Mutations in a minibinder against a pentapeptide repeat-containing protein

The target was a pentapeptide repeat-containing protein from Actinomycetes.

Target sequence: MDFRTFQGRSLQRPSVDADDLQEDSTGFKGEFDLESVSMSDVSQPGVVGEGSLARSVVTRVNLGESRLGPLVLADVRTEDVDLSNAHLDFETIRRVEVIRSRAVGVRLRAGEVSDLSVEESRLDYASLHFERVRTLVVFRDCSLREATFTGDLSNVLFLDSDLTDAEFDARAARGLDLRTCRLDGVKGWRTLRGATVSADQAVSVATLLATEIGLTVD

Starting binder sequence: NAEEELDELLNAMIEFYFKSRKEIRKIKDEKLKKKRMEELRKLWRAMLNIYWALFEAVQAAKAQ

Co-folded model of the target and the binder:
Amino acid sequence: MDFRTFQGRSLQRPSVDADDLQEDSTGFKGEFDLESVSMSDVSQPGVVGEGSLARSVVTRVNLGESRLGPLVLADVRTEDVDLSNAHLDFETIRRVEVIRSRAVGVRLRAGEVSDLSVEESRLDYASLHFERVRTLVVFRDCSLREATFTGDLSNVLFLDSDLTDAEFDARAARGLDLRTCRLDGVKGWRTLRGATVSADQAVSVATLLATEIGLTVD
Amino acid sequence: NAEEELDELLNAMIEFYFKSRKEIRKIKDEKLKKKRMEELRKLWRAMLNIYWALFEAVQAAKAQ
């Protein structure tokens, strides 16, 4: 079982056996149930679909403006995927990696999540909802400008990410870590009880919080 | 340990869900297929709620 560690917290990697992968370019239109596939170079903008994907690798796939859900993903690695302006409804996410992907304006709802990492990706203007996160969701080296986050964010970690003008409407945030992120203009501080910020961020965060609760900072 | 047992349970639940979807997709009657898929989704949500309760109980025991 492969693990990655982020600031002392563990995340399980997708369990994918490269020897079992078969090339498949079917895509995600309609009902799909795919396992042990290597899918690459598929362009399906605007498709409507629902289904499951397991023990698979997805590379250079265009799903911009798609509507996909309900989805169950287990042990999936995705690279260079375009999800811009897609509407994604994940019933279950387990051990999924997303890297070098574009999800500008994506609307993503995730019901049950364990071990999700999103890295080196652009998610500006995204709407991201997490209902229940069992272990860890990590955003590392991501652009999340003007993104909106809702739900239970207690097990969400942001590393080296740009959260300029992001908005948080969290149900819970104990364990949310923002210490390495750009936080200019972040809104919704009232919902982030228990989140961690760095000493270097403390003055600007205090100013944002004071303004949010109605104080005048002069 | 209890965390490993929970992880194995989730694996089994997910495999059950995948297998069930494949069987339902073989149904030719579209109305029946749709009904069975909806029943499976309701069952899946119930199984996830039970799993989450067990997970939380294990986490609470660890914190003591």
């Amino acid at each position: 079982m492969d693990f990655r560690t982020f600031q002392g917290r563990s995340l399980q990697r997708p369990s994918v056996d490269a020897d079992d992968l078969q090339e498949d370019s079917t895509g995600f239109k309609g009902e799909f149930d795919l396992e042990s596939v290597s899918m690459s170079d598929v362009s399906q903008p605007g498709v409507v679909g629902e289904g499951s994907l397991a023990r698979s690798v997805v590379t250079r796939v265009n799903l911009g403006e798609s509507r996909l859900g309900p989805l169950v993903l287990a042990d999936v690695r995705t690279e260079d995927v375009d999800l811009s302006n897609a509407h994604l409804d994940f019933e279950t996410i387990r051990r999924v990696e997303v890297i070098r992907s574009r999800a500008v304006g994506v609307r993503l709802r995730a019901g049950e999540v364990s071990d999700l990492s999103v890295e080196e990706s652009r998610l500006d203007y995204a709407s991201l909802h997490f209902e229940r996160v069992r272990t860890l969701v990590v955003f590392r080296d991501c652009s999340l400008r003007e993104a909106t986050f809702t739900g239970d964010l207690s097990n969400v970690l942001f590393l080296d990410s740009d959260l300029t003008d992001a908005e948080f409407d969290a149900r819970a945030a104990r364990g949310l870590d923002l210490r390495t992120c750009r936080l200019d203009g972040v809104k919704g501080w009232r919902t982030l009880r228990g989140a961690t910020v760095s000493a270097d961020q403390a003055v600007s965060v205090a100013t944002l919080l004071a303004t949010e609760i109605g104080l005048t900072v002069d | 340990n209890a965390e490993e047992e929970l992880d194995e349970l989730l694996n089994a639940m997910i495999e059950f869900y995948f297998k069930s979807r494949k069987e339902i997709r073989k149904i030719k009657d579209e109305k029946l297929k749709k009904k069975r898929m909806e029943e499976l989704r309701k069952l899946w949500r119930a199984m996830l709620n039970i799993y989450w309760a067990l997970f939380e109980a294990v986490q609470a025991a660890k914190a003591q």

All structures and binding effects described here were computed rather than measured.

1. The first candidate changed binder D to S at position 7 and W to Y at position 52. D7 had formed salt bridges with target R94 and R134, and W52 had rested against target E112, R132, V133 and R134. Predicted affinity fell far below that of the starting binder, which remained the parent sequence. The candidate could not be placed reliably on the target, so no new contacts were available to explain the loss.

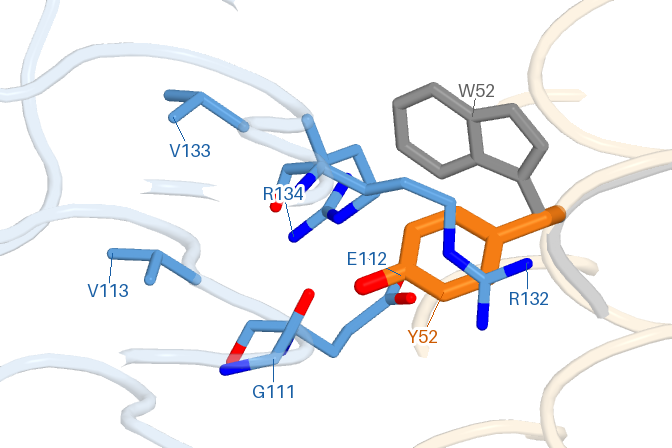
W to Y at position 52, laid onto the parent's pose, with the old side chain gray, the new one orange and target residues including E112, R132 and R134 blue. Here and below, any dashes link polar atoms that lie close in one sampled model; a bond that most other predictions lack is treated as absent in the text.

2. W to H at position 44 was paired with L to N at position 48. W44 had contacted target E91 and hydrogen-bonded to target T92, while L48 had touched target E112. Predicted binding went up, and this candidate became the parent sequence. Both new residues hydrogen-bonded to T92, and N48 kept the E112 contact, although binder D7 and Y51 lost their polar links to target R134. A smaller, more polar ring at position 44 may have suited this polar patch, but neither mutation was tested alone.

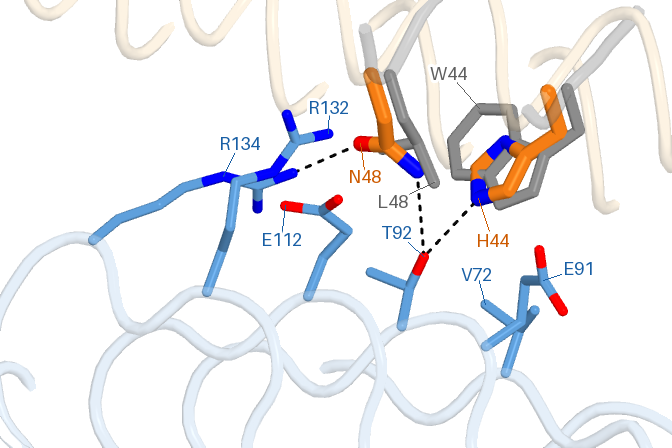
W to H at position 44 and L to N at position 48, with target E91, T92 and E112.

3. This candidate carried N to S at position 1 and D to E at position 7. N1 had made no lasting target contact, and D7 had paired with target R94. The modelled interface bound worse, and the parent was kept. S1 stayed free, while E7 reached both target R94 and R95. Binder I14, F18 and N49 lost contacts with target R94, A74 and R132, respectively, which may have outweighed the added salt bridge.

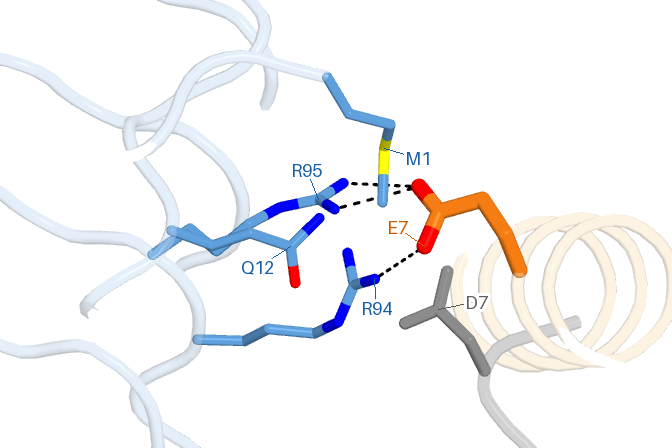
D to E at position 7, with target Q12, R94 and R95.

4. R to E at position 25 accompanied F to Y at position 55. R25 had formed salt bridges with target E31 and D33 and a hydrogen bond to the E31 backbone, while F55 had lain against target R134. The pair appeared to hurt predicted binding severely and was dropped. E25 put a negative charge beside E31, which also lost its salt bridge to binder K33. Repulsion at this acidic patch probably outweighed the new hydrogen bond from Y55 to the R134 backbone.

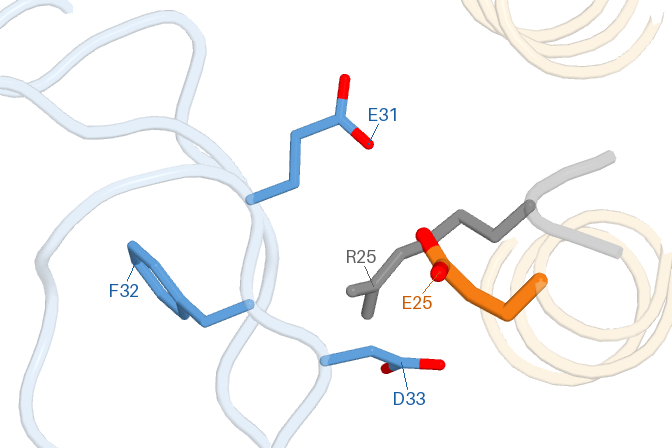
R to E at position 25, with target E31, F32 and D33.

5. The next mutations were I to H at position 14 and F to S at position 18. I14 had contacted target T92 and R94, and F18 had covered target S52, A54, V72 and A74. Introducing them sharply lowered computed binding, so the parent stood. H14 moved to A54, S18 only grazed target D33 and S52, and several polar links disappeared elsewhere. The small nonpolar side chains on these target strands probably needed the hydrophobic cover that had been removed.

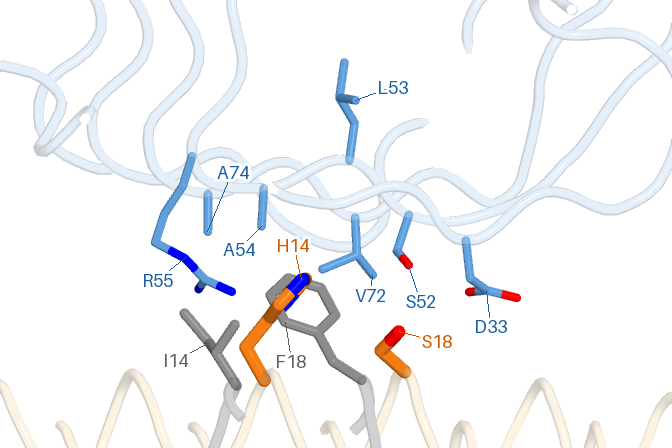
I to H at position 14 and F to S at position 18, with target S52, A54, V72 and A74.

6. Y to Q at position 17 was combined with R to I at position 21. Y17 had leaned on target V72, while R21 had touched target G51 and formed salt bridges with target D33 and E50. Predicted affinity sank far below that of the parent sequence, which was retained. Both new residues contacted V72, and Q17 hydrogen-bonded to target T92. Losing the aromatic ring, the R21 salt bridges or the link between binder R45 and target E91 could each have contributed.

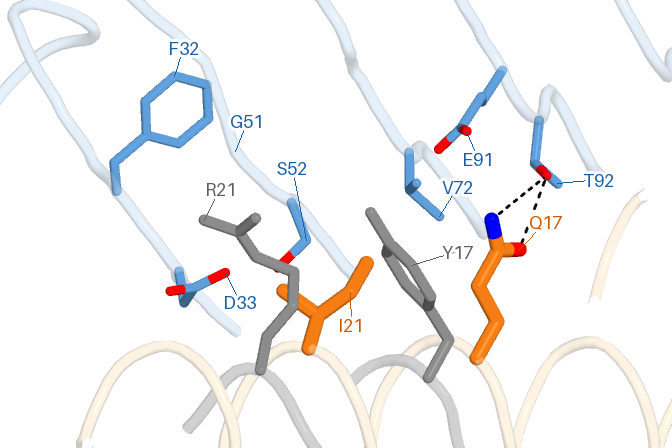
Y to Q at position 17 and R to I at position 21, with target D33, V72 and T92.

7. This candidate changed I to L at position 14 and Y to N at position 51. I14 had sat against target T92 and R94, and Y51 against target R134. Computed binding rose, and both mutations entered the parent sequence. L14 kept the same partners, while N51 hydrogen-bonded to R134. That bond or a better fit of leucine may have provided the gain, even though binder E15 now lay near the like charge of target E35.

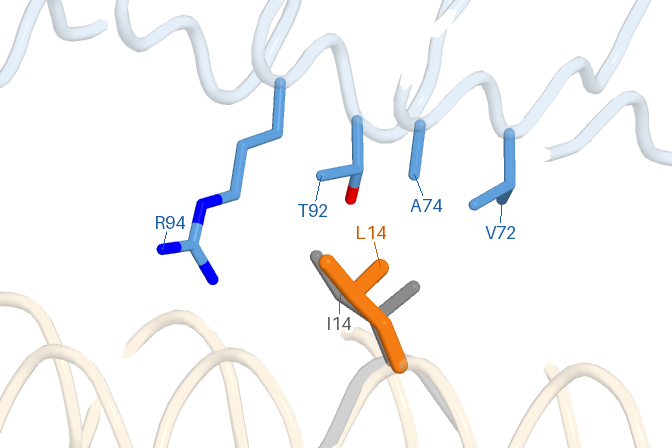
I to L at position 14, with target V72, A74, T92 and R94.

8. N to D at position 11 was tested with N to L at position 48. N11 had hydrogen-bonded to target R94, while N48 had bonded to target T92 and touched target E112. The interface was predicted to bind better, making this the new parent sequence. D11 formed salt bridges with target R94 and R95, whereas the restored L48 only brushed the target. Charge pairing with the two arginines was the likelier source of the gain, although it was not isolated.

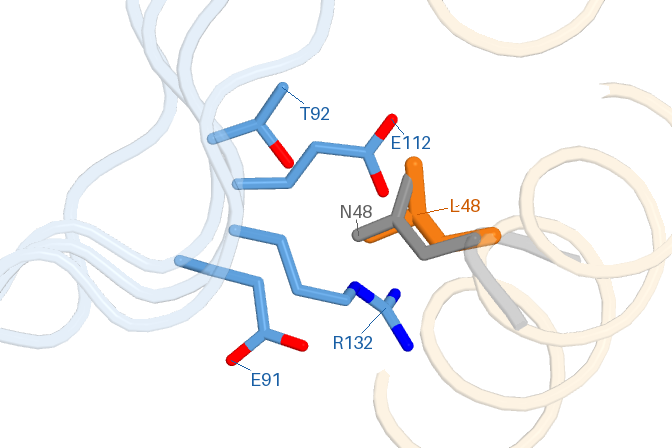
N to L at position 48, with target E91, T92, E112 and R132.

9. Y to I at position 17 came with R to P at position 21. Y17 had contacted target V72, and R21 had engaged target D33, E50 and G51. The mutations appeared very damaging to predicted binding and were discarded. I17 still reached V72, but P21 had no stable partner, and binder K22 and H44 lost their bonds to target E35 and T92. Proline may have distorted the first helix, compounding the loss of the aromatic ring.

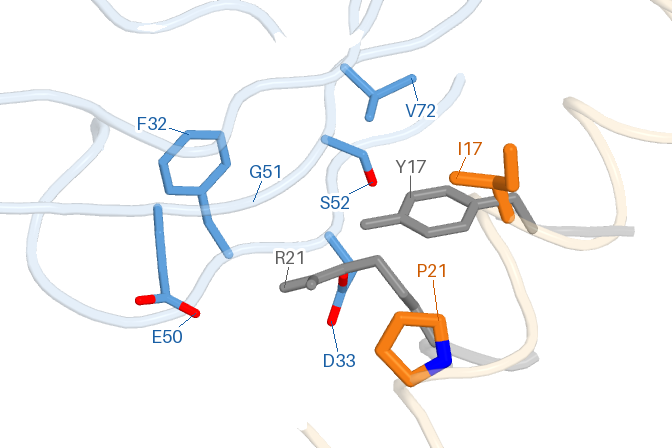
Y to I at position 17 and R to P at position 21, with target D33, E50 and V72.

10. R to D at position 21 was paired with L to Y at position 48. R21 had formed salt bridges with target D33 and E50, while L48 had skimmed target E91, T92, E112 and R132. Introducing both left computed binding about the same, and the parent was kept. D21 hydrogen-bonded to target S52 but sat near the like charge of D33, and Y48 settled against T92 and E112. Either these new contacts offset the lost salt bridges, or R21 mattered less than Y17 in candidates 6 and 9.

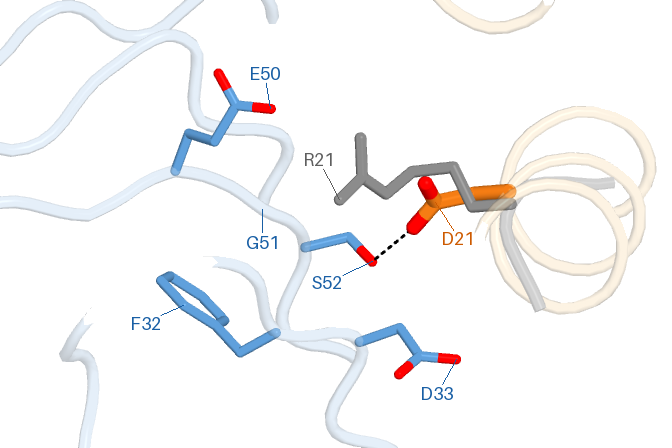
R to D at position 21, with target D33, E50 and S52.

11. This candidate carried L to E at position 10 and W to Y at position 52. L10 had rested on target R94 and R134, and W52 on target R132, V133 and R134. Predicted affinity dropped below the parent's, and neither mutation was kept. E10 formed salt bridges with R94 and R134, but Y52 did not reach V133, and binder N51 lost its hydrogen bond to R134. The new charge pairs apparently did not repay the lost bond and nonpolar contact.

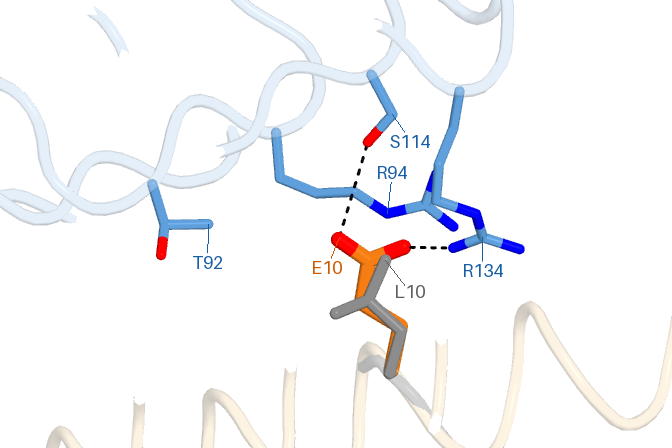
L to E at position 10, with target R94 and R134.

12. K to R at position 22 accompanied W to Y at position 52. K22 had formed a salt bridge with target E35, and W52 had spanned target R132 to R134. Modelled binding stayed roughly level, leaving the parent sequence in place. R22 preserved the salt bridge, and Y52 still contacted both target arginines. Tyrosine thus seemed tolerable here, which pointed to position 10 as the likelier cause of the loss in candidate 11.

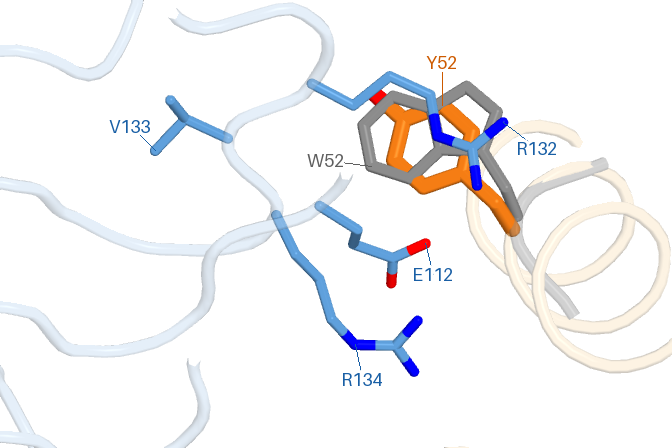
W to Y at position 52, with target R132, V133 and R134.

13. The next mutations were D to A at position 7 and K to E at position 22. D7 had paired with target R94, and K22 with target E35. The modelled interface bound about as well as before, and the parent was retained. A7 made only glancing contact with R94, and E22 had no persistent partner. Both salt bridges seemed dispensable in this parent, perhaps because exposure to water weakened them and binder D11 also engaged R94.

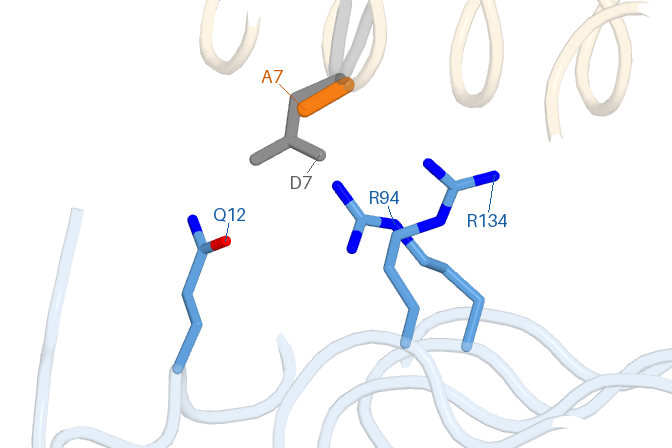
D to A at position 7, with target Q12, R94 and R134.

14. R to W at position 25 was combined with L to N at position 48. R25 had bonded to target D33 and the backbone of target E31, while L48 had lain loosely near target T92 and E112. The pair appeared to weaken predicted binding and was not adopted. W25 lay against E31 without either bond, and binder R21 lost its salt bridge to target E50. N48 regained its hydrogen bond to T92, but this apparently did not make up for the losses at the acidic patch.

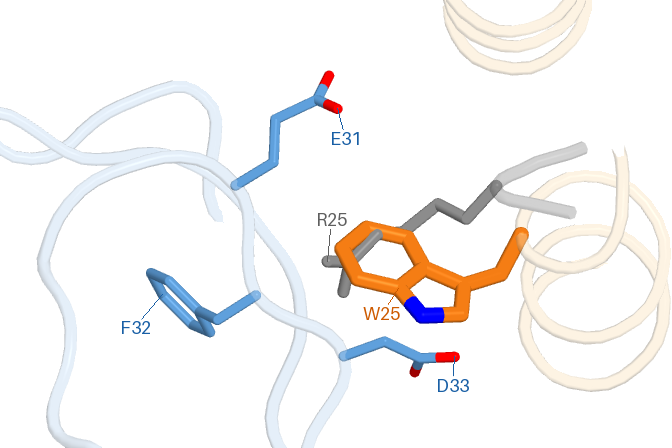
R to W at position 25, with target E31, F32 and D33.

15. This candidate changed L to D at both positions 6 and 10. L6 had only grazed target R134, whereas L10 had contacted target R94 and R134. Introducing the aspartates lowered computed binding, and the parent stood. D6 had no lasting contact, and D10 touched R94 and formed a salt bridge with R134, which again lost its hydrogen bond to binder N51. As in candidate 11, an acid at position 10 may have competed with N51 for that arginine.

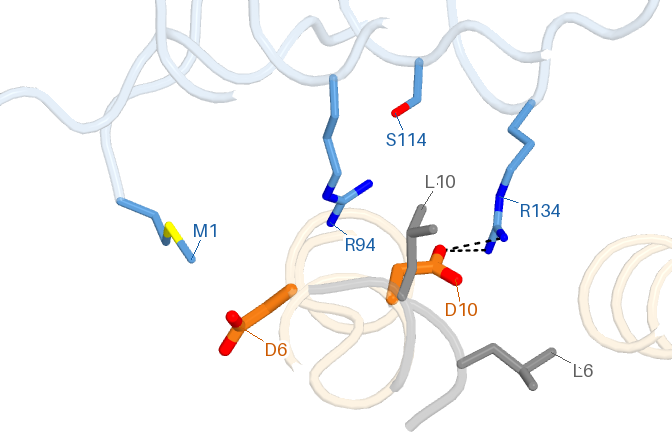
L to D at positions 6 and 10, with target R94, S114 and R134.

16. D to R at position 11 was tested with Y to K at position 17. D11 had paired with target R94 and R95, and Y17 had covered target V72. Predicted affinity fell far below that of the parent sequence, which was kept. R11 touched R94 but made neither salt bridge, K17 left V72 to pair with target E91, and binder F18 and R21 lost some contacts. Placing a positive charge beside the arginines and removing the aromatic ring probably both contributed.

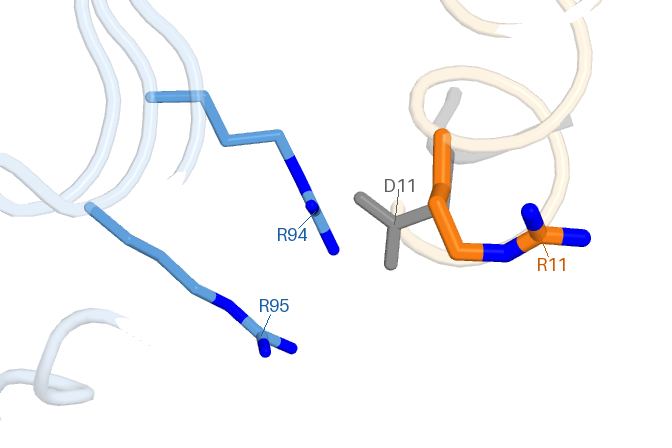
D to R at position 11, with target R94 and R95.

The best design was candidate 8, which had a confidently modelled interface and was predicted to bind far better than the starting binder. It carried N to D at position 11, I to L at position 14, W to H at position 44 and Y to N at position 51, with position 48 back at its original leucine.

Final binder sequence: NAEEELDELLDAMLEFYFKSRKEIRKIKDEKLKKKRMEELRKLHRAMLNINWALFEAVQAAKAQ

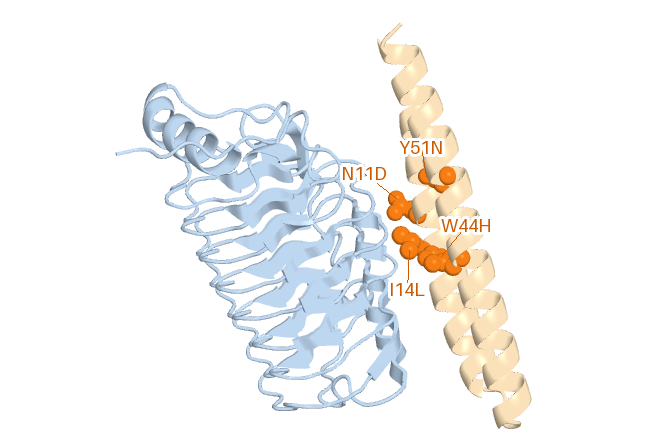
The final complex, with the target pale blue, the binder pale orange and side chains that differ from the start as orange spheres.

The predictions favored a first helix with a hydrophobic middle between oppositely charged ends. Binder L14 lay against target T92 and R94, and aromatic Y17 and F18 covered the strands around target V72. On one side, an acid at binder position 11 met target R94 and R95, and on the other, arginine at position 25 met target E31 and D33. On the second helix, the favored design placed hydrogen-bonding side chains at positions 44 and 51, facing target T92 and R134, and aromatic rings at positions 52 and 55 against R134.

Binder positions 7, 22 and 48 appeared more tolerant, and R21 was replaceable in one pairing. The predictions disfavored acids at position 10, a positive charge at 11, polar residues at 14 and 18, loss of the ring at 17, proline at 21 and loss of the arginine at 25. Because mutations were made in pairs, each of these single-position preferences remained an inference.